# Side-chain changes in a minibinder against a Pantoea antitoxin

The target is an antitoxin from Pantoea.

Target sequence: MRYPVDVIPSSCGFIIFCRDIPEAQGHGETSECALQNCRETLIAVLDDRFTAREAIPLPGEVDGHFIDVPLSIAAKVLLLNEVVEQGVSNSELAKRIGLPRQEITRILNLNHTTKIDTIQKAMSALGKTLMLRVC

Starting binder sequence: GEKLKIEFKGDFILLYYDDEFLLIFNRKRRHLWEKIIKILERQIEKNSNSEAGKEFENKLKAFLEYLKKEIKEEEKQ

Every structure here is modeled, and every verdict on binding is a prediction drawn from the modeled interface rather than a measurement.

## 1. F21Q, N26D and K59F

The variant combining F21Q, N26D and K59F is disfavored by the calculation relative to the starting design. In the binder's third strand, Phe21 rests against target Ile8, Ile15 and Phe17, whereas polar glutamine only grazes Phe17. Asp26 replaces a hydrogen bond to target Glu23 with a nearby like charge, and position 59, in the second helix, leaves target Cys12. Binder Glu20 also loses its hydrogen bonds to target Ser11. Any of these losses could contribute, and the starting design remains the incumbent.

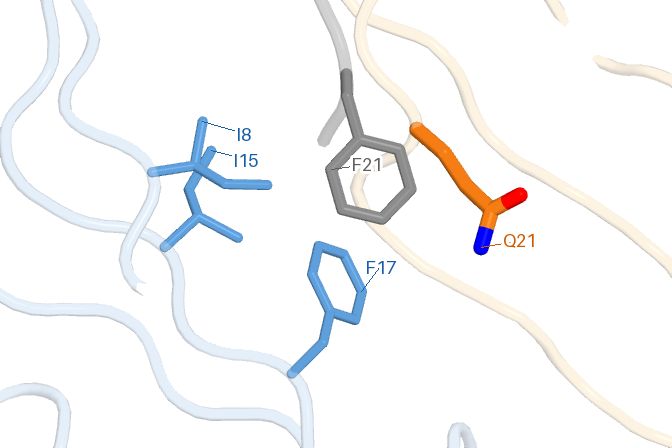
F21Q beside target Ile8, Ile15 and Phe17, with the old side chain in gray, the new one in orange and target residues in blue. In every panel, a dashed line is a polar contact in that particular model; the text follows the consensus of the predictions, so the two can differ.

## 2. I44A

The calculation favors I44A, which becomes the incumbent. Neither side chain at this position in the binder's first helix has a lasting contact with the target. Nearby, binder Ile36 and Leu40 gain contacts with target Glu23 and Gln25, respectively, while Ile39 loosens from target Glu40. The smaller residue may let the helix settle differently.

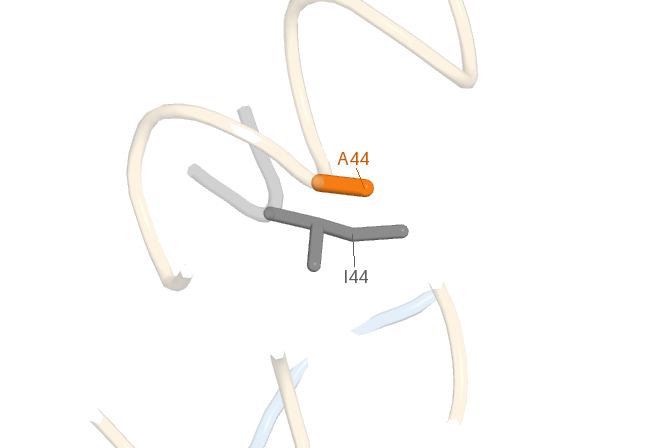
I44A, with no target residue near enough to be drawn.

## 3. E20L, I24Q and I39V

Together, E20L, I24Q and I39V are predicted to be very harmful and are discarded. Leucine cannot reproduce the hydrogen bonds from binder Glu20 to the side chain and backbone of target Ser11. Gln24, in the same strand, retains the contact with target Pro22 and the backbone bond to target Gln25, while Val39 in the first helix meets target Glu40. The lost Ser11 bonds are a plausible cause, though not an isolated one.

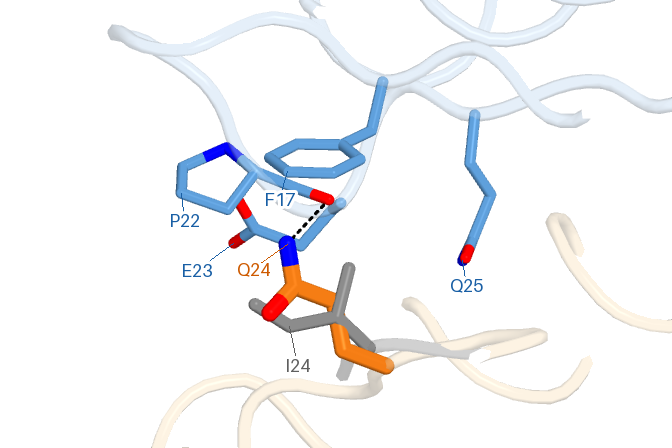
I24Q with target Phe17, Pro22, Glu23 and Gln25.

## 4. F12R and F56Y

F12R with F56Y is predicted to be harmless but no improvement, so the incumbent stands. In the binder's second strand, Arg12 preserves the contact with target Pro22 and adds a hydrogen bond to the backbone of target Arg19. In the second helix, Tyr56 keeps the ring against target Cys12 and His27 and also reaches Ile15. These additions bring no net benefit.

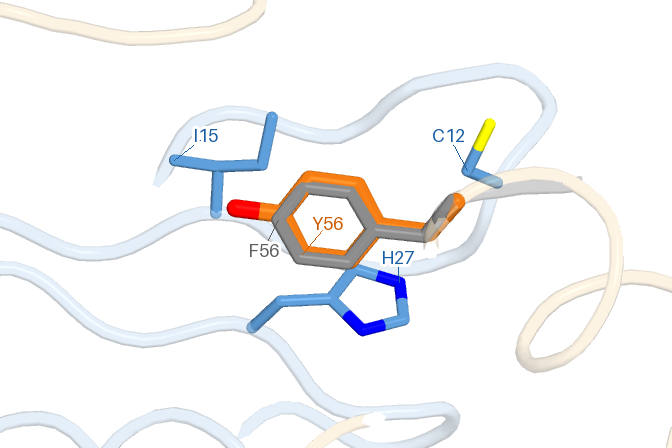
F56Y with target Cys12, Ile15 and His27.

## 5. F21L, R29Y and R42Q

The calculation is essentially indifferent to F21L, R29Y and R42Q, and none is adopted here. Binder Leu21 retains only target Phe17 from the hydrophobic patch. In a binder loop, Tyr29 exchanges salt bridges to target Asp48 and Glu54 for hydrogen bonds to Arg49 and Glu54, removing a like-charge pairing with Arg49. Gln42, in the first helix, gives up the salt bridge to target Glu40. Gains and losses may cancel.

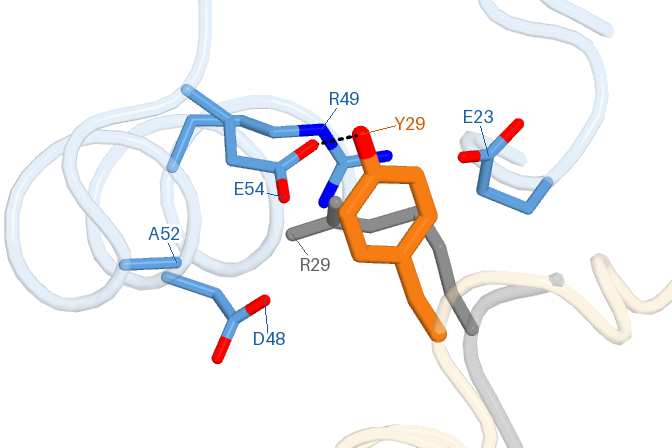
R29Y with target Glu23, Asp48, Arg49, Ala52 and Glu54.

## 6. F21L, N47E and E51K

F21L, now joined by N47E and E51K, is favored by the calculation, and all three changes are carried forward. Binder Asn47, in the first helix, only skims the target. The longer glutamate hydrogen-bonds to target His27 and Asn37 and lies against Cys33. Leu21 again meets target Phe17, as does binder Ile24, while position 51 in the second helix remains out of contact. Glu47 offers the likeliest explanation, although it is not tested alone.

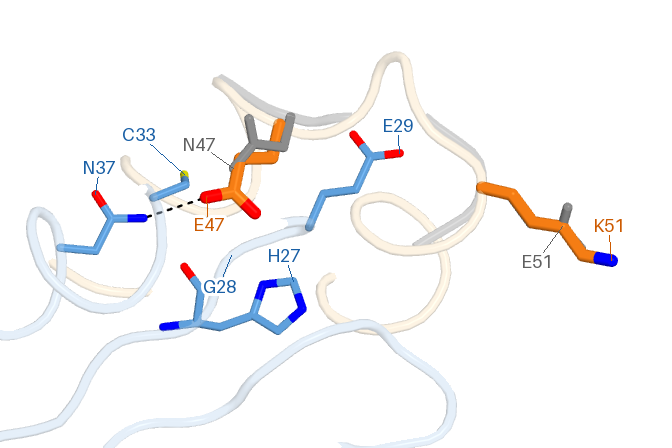
N47E and E51K with target His27, Gly28, Glu29, Cys33 and Asn37.

## 7. D18E and N26D

D18E and N26D leave the prediction about level with the incumbent and are not kept. Binder loop position 18 has no stable target contact with either acid. Asp26 again faces target Glu23 without a hydrogen bond, and binder Arg29 loses its salt bridge to target Asp48. This tolerance suggests that N26D alone does not account for the first variant's decline.

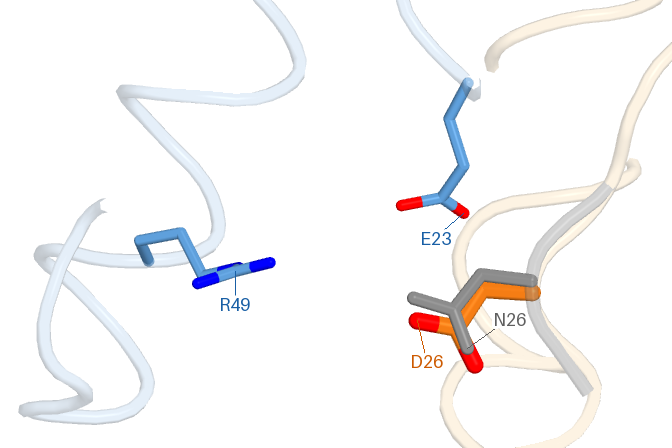
N26D with target Glu23 and Arg49.

## 8. N49E and F56Y

Pairing N49E with F56Y is predicted to be helpful, and this variant becomes the incumbent. Binder loop residue 49 makes no persistent target contact before or after. Tyr56 again adds target Ile15 to Cys12 and His27, and binder Ile39 settles against target Glu40 and Thr41. Because F56Y accompanied no gain in variant 4, its benefit, if any, may depend on the surrounding sequence.

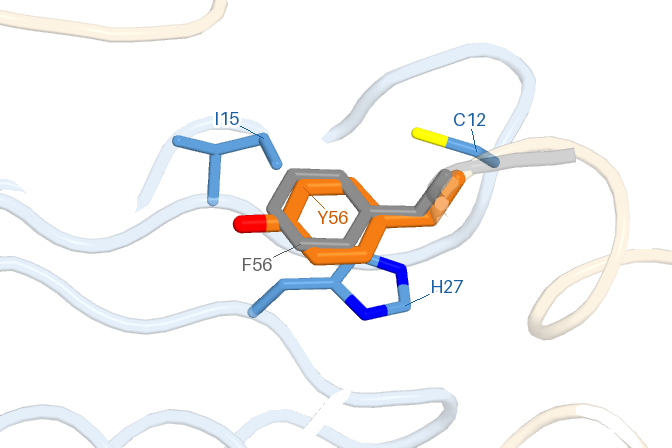
F56Y with target Cys12, Ile15 and His27.

## 9. L22Y and N26D

With L22Y and N26D, the calculation shows no clear preference, and the incumbent is retained. Binder Leu22, in the third strand, only brushes the target, whereas tyrosine hydrogen-bonds to target Ser11 and lies against Cys12 and Ile15. Losses may offset this: Asp26 forfeits the bond to target Glu23, and binder Leu32 and Glu55 lose touch with target Val45 and Cys12, respectively.

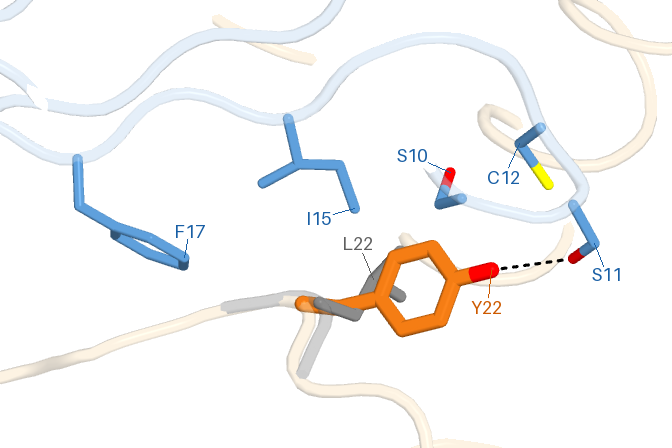
L22Y with target Ser10, Ser11, Cys12, Ile15 and Phe17.

## 10. L22Y, R42H and Y56S

The combination of L22Y, R42H and Y56S is disfavored and set aside. Binder Tyr22 now meets target Ile15 and His27, but small Ser56 abandons both and scarcely reaches Cys12. His42 loses the salt bridge to target Glu40, and Glu20 detaches from target Ser11. Since earlier variants tolerate Tyr22 and the loss of that bridge, removal of the ring at 56 is the leading suspect.

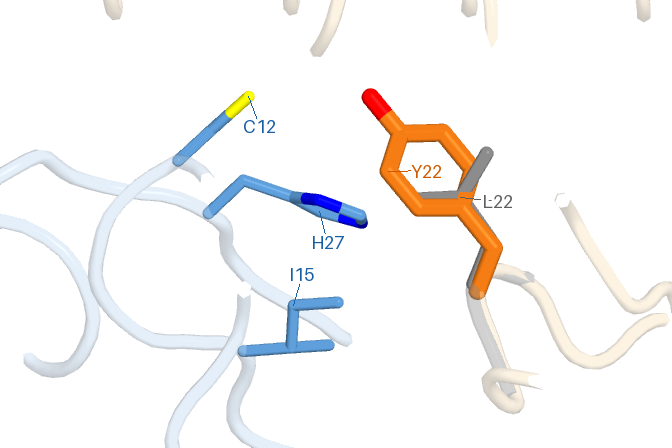
L22Y with target Cys12, Ile15 and His27.

## 11. E20R and E55Q

E20R with E55Q is predicted to be harmful, leaving the incumbent in place. Binder Arg20 hydrogen-bonds to the backbone of target Pro9 instead of Ser11, and Gln55, in the second helix, has only a faint contact with target Cys12. As in variant 3, the decline accompanies replacement of Glu20, whose carboxylate is well suited to accepting hydrogen bonds from a serine.

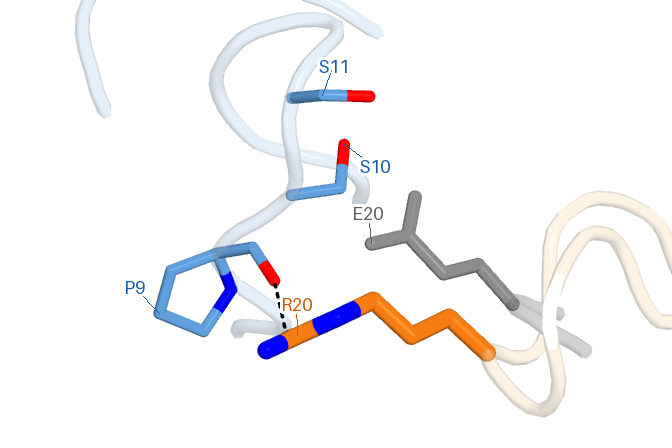
E20R with target Pro9, Ser10 and Ser11.

## 12. E73K

By itself, E73K is predicted to be harmless, with no gain to carry forward. This position, late in the binder's second helix, has no sustained target contact with either charge, which probably explains why the reversal matters so little.

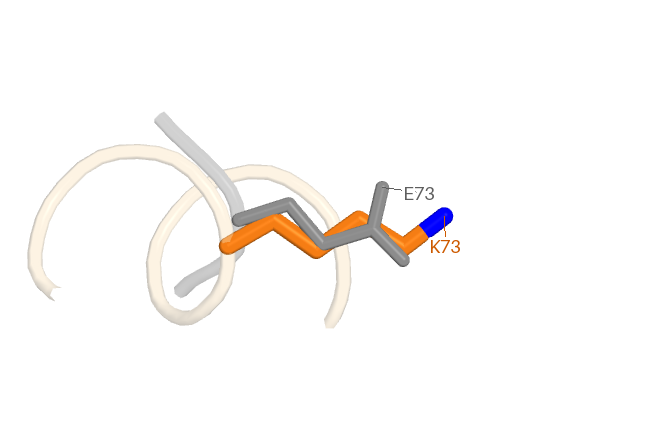
E73K, with no target residue near enough to be drawn.

## 13. I39R and S50H

The calculation strongly disfavors I39R with S50H, and both are dropped. Binder Arg39 leaves target Glu40 and Thr41 for Ala44, while binder Arg42 and Gln43 lose their polar links to Glu40. In the loop between the binder's helices, His50 touches target Glu29 but lacks serine's hydrogen bond. The bulkier residues may unseat this region, though their separate effects are unresolved.

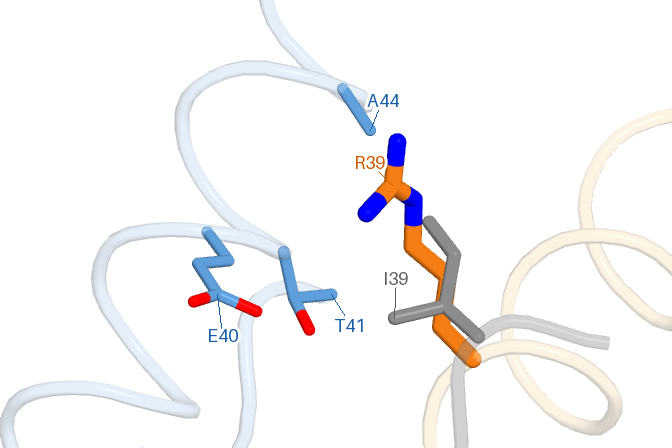
I39R with target Glu40, Thr41 and Ala44.

## 14. K59T

The single change K59T is predicted to be harmful and is not adopted. In the incumbent, binder Lys59 hydrogen-bonds to target Ser11, whereas threonine makes no lasting contact. Phenylalanine also lost contact here in variant 1, suggesting that the position benefits from lysine's long, flexible reach toward this target loop.

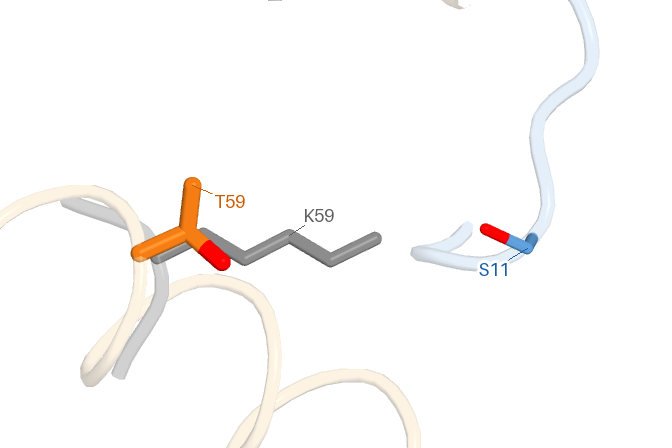
K59T with target Ser11.

## 15. L32A and E55S

L32A and E55S together are neutral in the calculation, so the incumbent continues. In the binder's first helix, Ala32 relinquishes target Val45 and most contact with Asp48, while Ser55 largely withdraws from target Cys12. Compensation may come from binder Ile36, which reaches Val45, and Arg29, which forms a salt bridge with target Glu23.

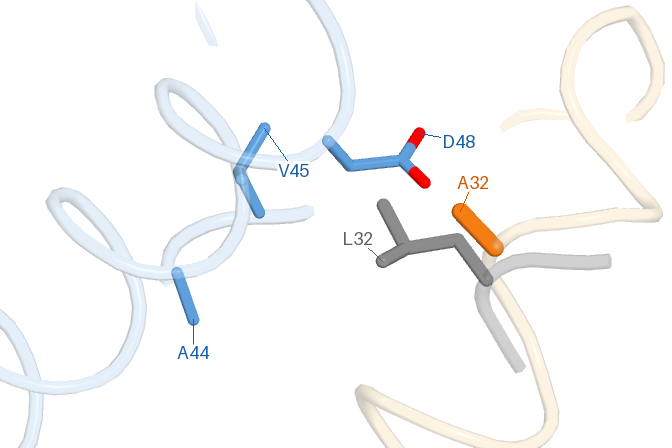
L32A with target Ala44, Val45 and Asp48.

## 16. L32Y and Y56Q

A large penalty is predicted for L32Y with Y56Q, and neither is kept. Binder Tyr32 maintains contact with target Val45 and Asp48 and hydrogen-bonds to the backbone of Ala44. Gln56 hydrogen-bonds to target His27 but loses Ile15, and binder Glu47 disengages from His27. Loss of the ring at 56 fits variant 10, although the added bulk at 32 may also contribute.

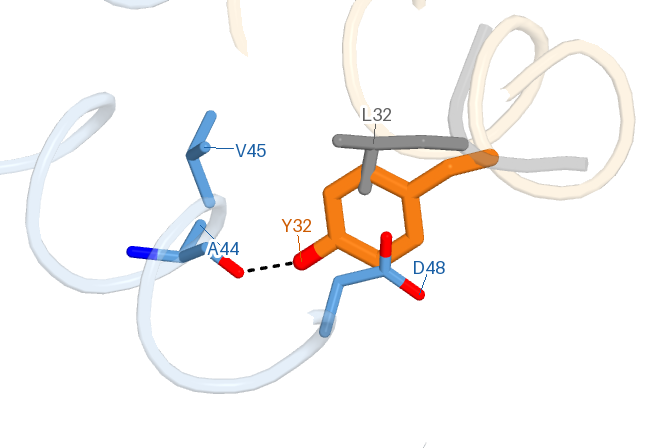
L32Y with target Ala44, Val45 and Asp48.

## What the predictions favor

The best design overall is variant 8, which carries F21L, I44A, N47E, N49E, E51K and F56Y. It has a confidently modeled interface and is strongly favored over the starting design.

Final binder sequence: GEKLKIEFKGDFILLYYDDELLLIFNRKRRHLWEKIIKILERQAEKESESKAGKEYENKLKAFLEYLKKEIKEEEKQ

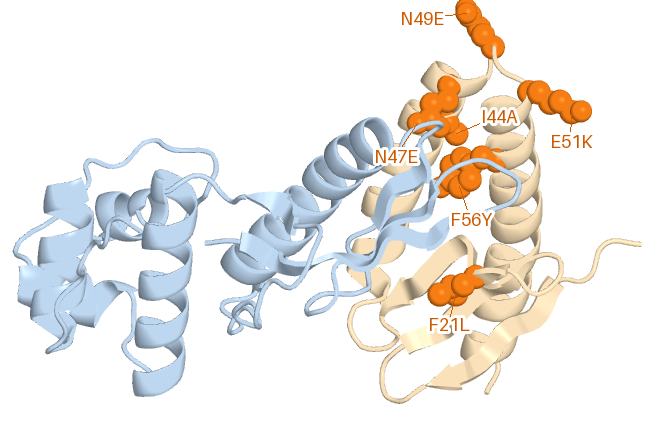
The final complex, with the target in pale blue, the binder in pale orange and side chains that differ from the start as orange spheres.

The predictions favor polar partners for target Ser11, supplied by binder Glu20 and Lys59, and an aromatic ring at binder position 56 against target Cys12, Ile15 and His27. They also appear to favor glutamate at 47, linking target His27 and Asn37, and prefer alanine to isoleucine at 44. Hydrophobic residues at binder positions 21 and 24 cover target Phe17, with the backbone of 24 bonded to target Gln25. Binder Ile39 and Ser50 are worth preserving beside target Glu40 and Glu29, respectively.

Binder positions 12, 18, 22, 26, 29, 32, 42, 55 and 73 each accept a substitution in at least one neutral variant. The predictions argue against replacing Glu20 or Lys59, removing the ring at 56, or enlarging 39 and 50 together. Of these cautions, only the one for Lys59 rests on a change tested alone.